Scientist: The binder covers a mostly helical, charge-rich surface on a bacterial DUF1153 domain-containing protein.

The target is: MDSTTYALPATPKQIAYARSLALRNQTLLLWEVQQDRRSLSAWIEAQAQLKPVSDMDRLPTSKQVAFAEKLARIKRRAVPDECFRDKGLMSKWIDGNK

The starting antibody Fv is: VH: QVQLQESGPGLVKPSETLSLTCTVSGFDIELFDLHWVRQAPGKGLEWLGVIEPDGETHYNTPFTSRLTISVDTSKNQFSLKLSSVTAADTAVYYCARAVGYSLDHWGQGTLVTVSS VL: EIVLTQSPDFQSVTPKEKVTITCRASQSVGNYLHWYQQKPDQSPKLLIKHASELQSGIPSRFSGSGSGTDFTLTINSLEAEDAATYYCQQYHGLKATFGQGTKLEIK

HC and LC mark the binder's heavy and light chains, each numbered sequentially. How should I read the outcomes?

Colleague: Every structure and every effect on binding is a computational prediction, not a measurement. Each substitution is made on the incumbent, the best design so far, and compared with it.

Scientist: LC H92, in CDR-L3, grazes target S3, T4, T5 and Y6. Does LC H92->S outperform the starting design?

Colleague: No, it is predicted to underperform badly, with no reliable binding pose. Those faint contacts hardly explain so large a loss.

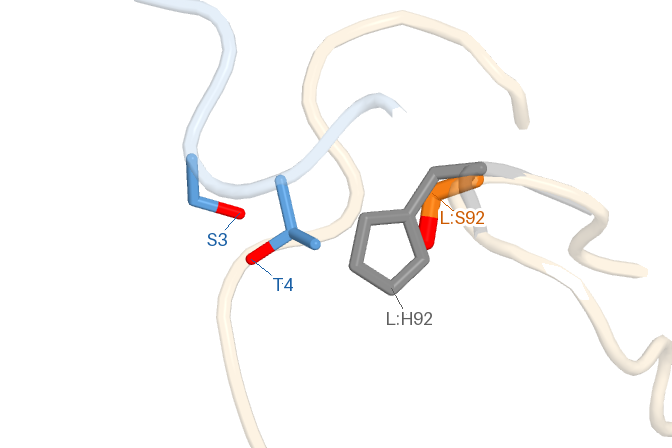
LC H92->S overlaid on the earlier pose near target S3 and T4, with the old side chain gray, the new one orange and target residues blue. Here and below, any dashes link polar atoms that lie close in one sampled model; the description keeps to bonds found in a majority of the models.

Scientist: If that same histidine becomes threonine, LC H92->T, should we expect improvement?

Colleague: No, expect a decline. The complex is again uncertain. Perhaps a small polar side chain cannot fill the ring's place in the loop.

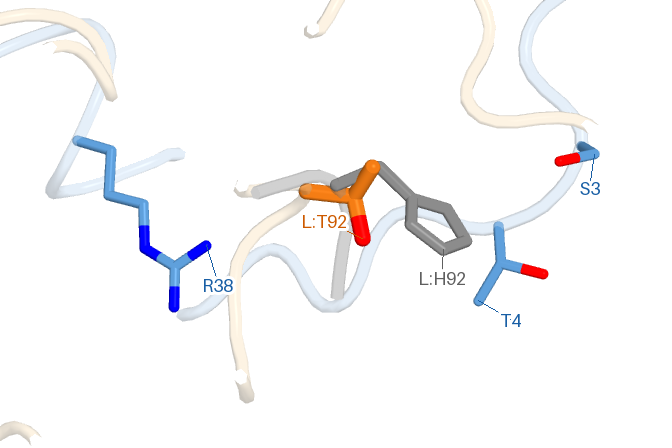
LC H92->T overlaid on the earlier pose, with target S3, T4 and R38.

Scientist: LC G30, in CDR-L1, just brushes target D2. Is LC G30->Y beneficial, detrimental or neutral?

Colleague: Strongly detrimental in the prediction, with no dependable placement on the target. The loop may need glycine's backbone freedom, or lack room for a ring.

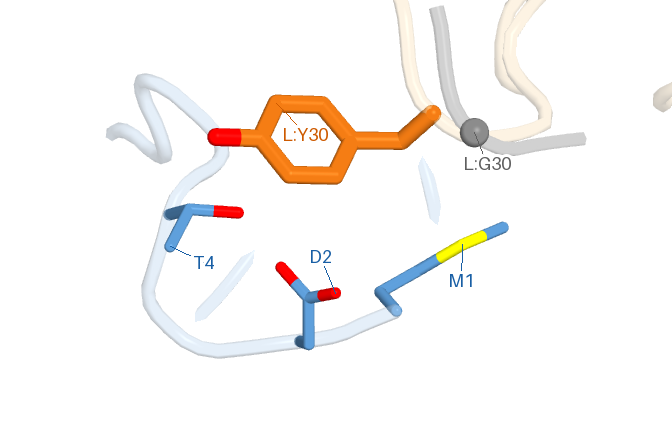
LC G30->Y with target M1, D2 and T4.

Scientist: HC L31, in CDR-H1, rests against target K13, Q14 and Y17, with a backbone hydrogen bond to Q14. Is HC L31->Y a stronger binder?

Colleague: No, it is predicted to be much weaker, and its contacts cannot be trusted. Leucine probably fits among those side chains in a way the larger, flat tyrosine cannot.

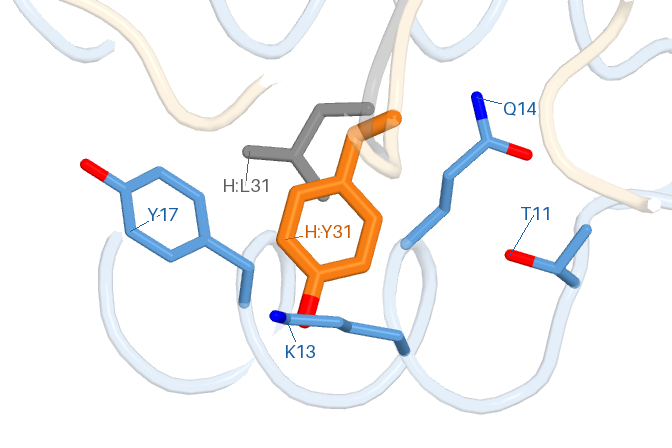
HC L31->Y overlaid on the earlier pose, with target K13, Q14 and Y17.

Scientist: Would a smaller ring against that same patch, HC L31->H, outperform the incumbent?

Colleague: No, it falls far behind in the modelling, without a convincing pose. Both rings fare poorly, which suggests a preference for leucine's branched, nonpolar shape.

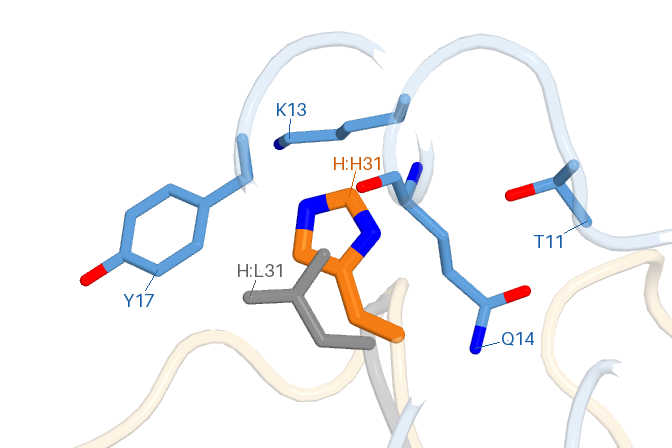
HC L31->H overlaid on the earlier pose, with target K13, Q14 and Y17.

Scientist: Back at LC H92, which skims the target's N-terminal stretch, should we expect LC H92->V to help?

Colleague: No, expect a steep decline. No clear binding arrangement emerges. Valine is nonpolar, so the hydroxyls of serine and threonine are unlikely to be the whole problem.

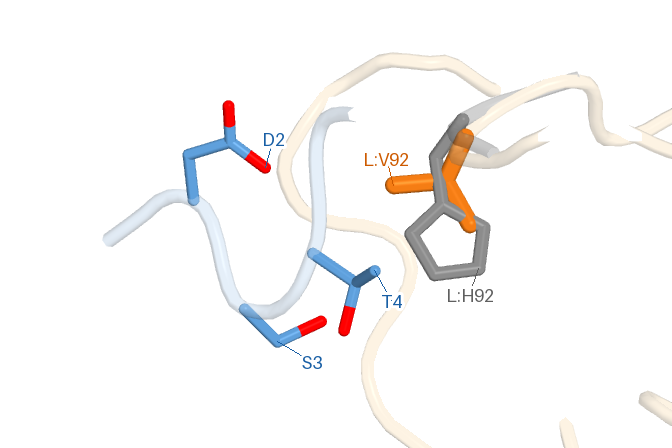
LC H92->V overlaid on the earlier pose, with target D2, S3 and T4.

Scientist: HC P53, in CDR-H2, lies against target Q14. How would you label HC P53->R?

Colleague: Highly detrimental, as computed, and the pose is uncertain. Proline may hold the loop's shape, while arginine would bring bulk and positive charge close to target R37 and R38.

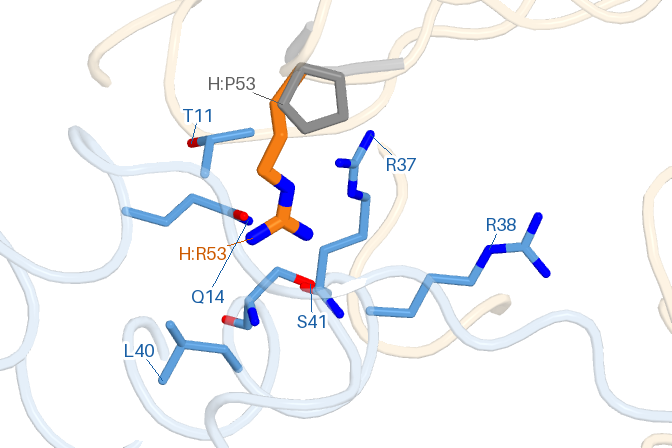
HC P53->R overlaid on the earlier pose, with target Q14, R37, R38 and S41.

Scientist: LC L94, in CDR-L3, has only glancing contact with target Y6 and R38. Does LC L94->S bind more strongly?

Colleague: Yes, it is predicted to be stronger, and it becomes the incumbent. Serine still grazes target R38 but no longer Y6. No new bond explains the gain, though a small polar residue may suit this charged edge better than a poorly buried leucine.

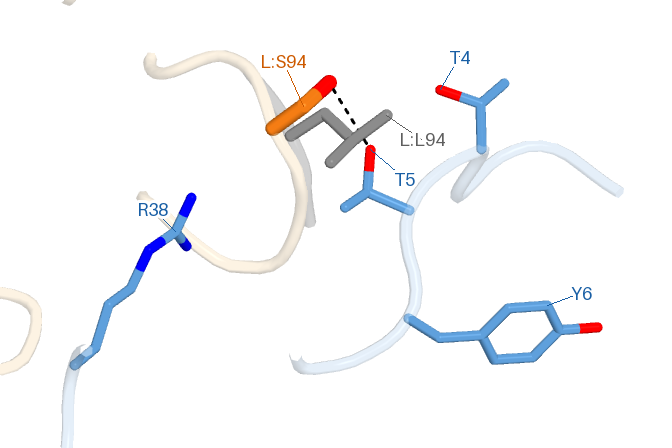
LC L94->S with target T4, T5, Y6 and R38.

Scientist: With LC S94 carried forward, LC H92 now lightly touches target R38. Is it fair to say LC H92->F outperforms the incumbent?

Colleague: No, its predicted binding is far poorer, with no settled pose. An aromatic ring alone apparently cannot replace histidine.

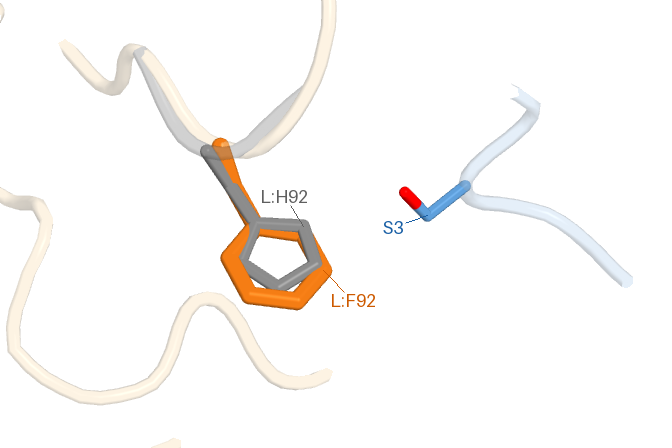
LC H92->F overlaid on the earlier pose, with target S3.

Scientist: Should we expect improvement from LC H92->S in this background, where the histidine brushes target R38?

Colleague: No, expect a large decline once more, with no reliable complex. The nearby LC S94 does not seem to make the histidine dispensable.

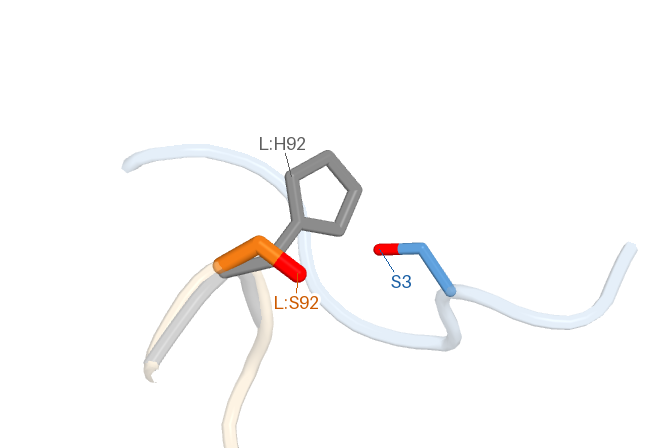
LC H92->S overlaid on the earlier pose, with target S3.

Scientist: HC Y101, in CDR-H3, sits against target D36 and R38 and hydrogen-bonds to D36. Is HC Y101->F beneficial, detrimental or neutral?

Colleague: The prediction is severely detrimental, leaving the placement in doubt. Only the hydroxyl is removed, so its bond to target D36 is probably an important anchor.

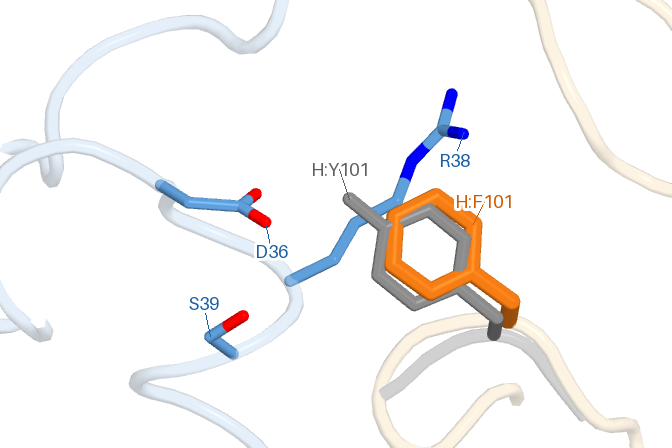
HC Y101->F overlaid on the earlier pose, with target D36, R38 and S39.

Scientist: HC D54, in CDR-H2, forms a salt bridge with target R37. Is HC D54->Y a stronger binder?

Colleague: No, it is modelled as far weaker, without a trustworthy pose. Tyrosine cannot supply the negative charge, and its bulk may add to the cost.

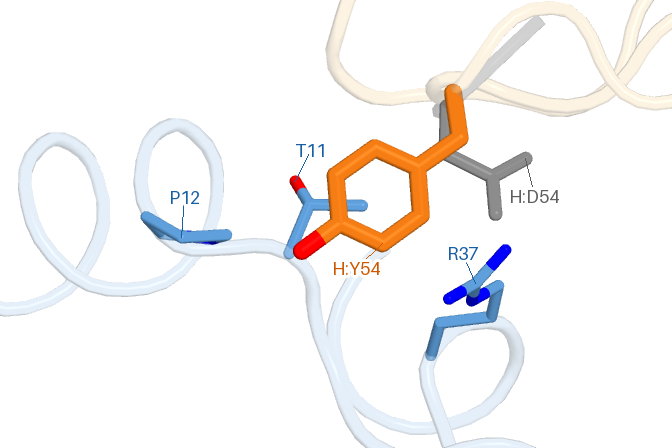
HC D54->Y overlaid on the earlier pose, with target T11, P12 and R37.

Scientist: Does HC D54->E, another replacement for that partner of target R37, outperform the incumbent?

Colleague: No, it is predicted to underperform by a wide margin, and its contacts are unresolved. Glutamate keeps the charge but is a carbon longer, so aspartate's reach and geometry seem to matter.

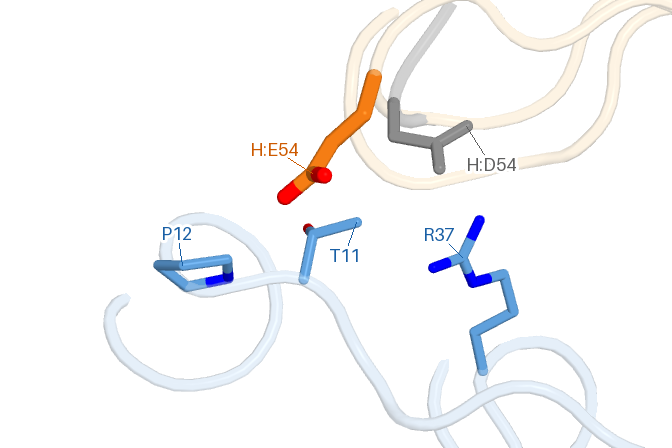
HC D54->E overlaid on the earlier pose, with target T11, P12 and R37.

Scientist: LC Q27, in CDR-L1, makes no lasting contact with the target. Should a trial of LC Q27->N bring improvement?

Colleague: No, expect no meaningful change, so the incumbent keeps glutamine. Asparagine has no consistent contact either, which probably explains why shortening the amide matters little.

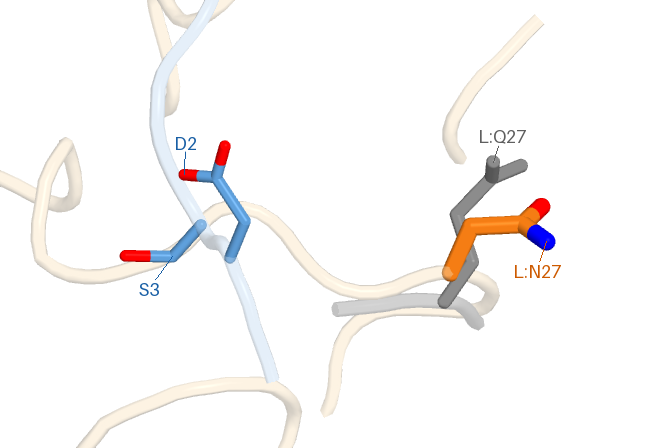
LC Q27->N with target D2 and S3.

Scientist: LC Y91, in CDR-L3, presses against target R38 and hydrogen-bonds to it. Which label fits LC Y91->W?

Colleague: Beneficial, by prediction, and it joins LC S94 in the incumbent. Tryptophan still lies against target R38, but the hydrogen bond goes, as does the salt bridge from HC D33 to that arginine. The broader ring may more than compensate through better packing or cation–pi attraction.

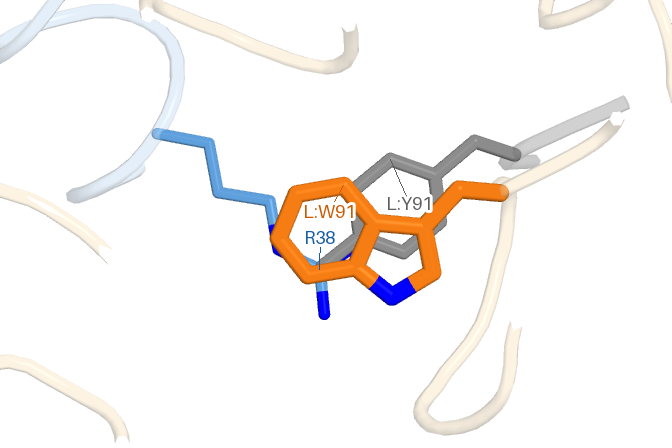
LC Y91->W with target R38.

Scientist: HC G100, in CDR-H3, makes a backbone-to-backbone hydrogen bond with target R38 and a backbone hydrogen bond to target S41. Is HC G100->V stronger?

Colleague: No, it is expected to bind much more weakly, and no credible pose appears. A branched side chain probably prevents the close backbone approach that glycine allows.

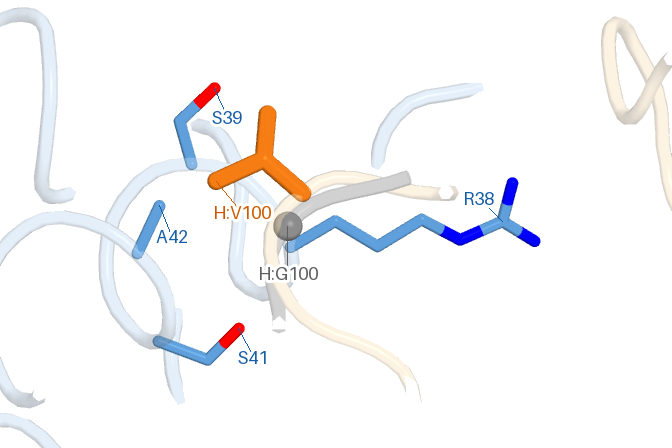
HC G100->V overlaid on the earlier pose, with target R38, S39, S41 and A42.

Scientist: HC R97, also in CDR-H3, forms a salt bridge with target E45. Does HC R97->G outperform the incumbent?

Colleague: No, it is computed to be far worse, with an uncertain complex. Glycine removes the charge pairing and may loosen the loop. It could also leave repulsion between HC D104 and target E45 unbalanced.

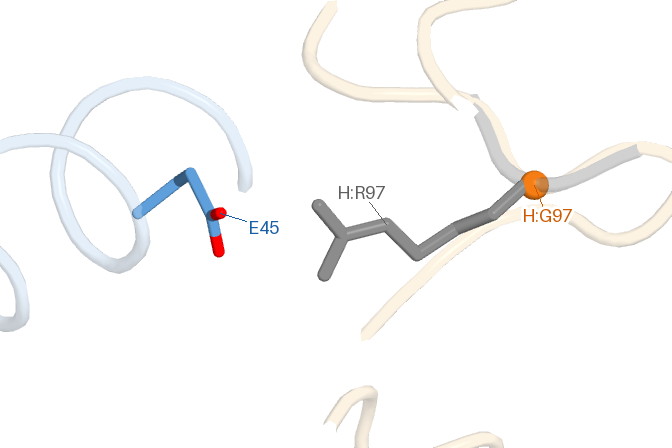
HC R97->G overlaid on the earlier pose, with target E45.

Scientist: Which design is best overall?

Colleague: The one carrying LC L94->S and LC Y91->W. It is predicted to bind far better than the start, with moderate confidence in the modelled interface.

Its sequence is: VH: QVQLQESGPGLVKPSETLSLTCTVSGFDIELFDLHWVRQAPGKGLEWLGVIEPDGETHYNTPFTSRLTISVDTSKNQFSLKLSSVTAADTAVYYCARAVGYSLDHWGQGTLVTVSS VL: EIVLTQSPDFQSVTPKEKVTITCRASQSVGNYLHWYQQKPDQSPKLLIKHASELQSGIPSRFSGSGSGTDFTLTINSLEAEDAATYYCQQWHGSKATFGQGTKLEIK

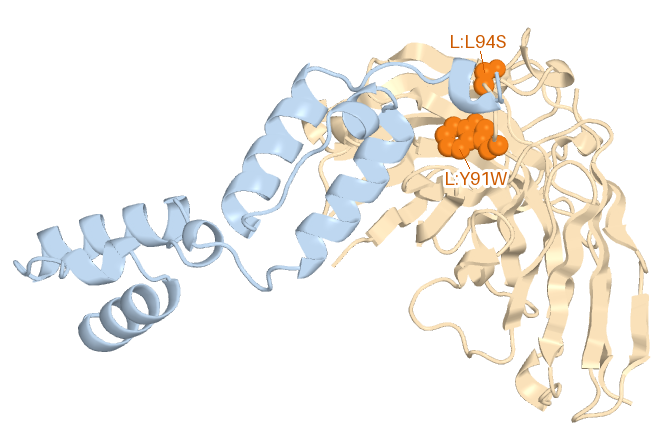
The whole final complex, with the target pale blue, the binder pale orange, and LC W91 and LC S94 as orange spheres.

Scientist: What does this target want from a binder, then?

Colleague: The predictions favor matched charges and a close fit. HC D28 and E30 pair with target K13, HC E52 and D54 with target R37, and HC R97 with target E45. Of these binder positions, the trials probe only HC 54 and 97, where they favor keeping the short aspartate and the arginine.

Around target R38, they favor a broad aromatic at LC 91, a small polar residue at LC 94, glycine at HC 100 for backbone bonding, and tyrosine at HC 101, whose hydroxyl reaches target D36. Against the patch around target Q14, they favor leucine at HC 31 and proline at HC 53.

They argue against rings at HC 31, arginine at HC 53, a longer side chain at HC 54, and bulk in place of the glycines at HC 100 and LC 30. They also favor keeping LC H92 over every replacement tried, so sparse contact with the target does not mean a residue is free to change.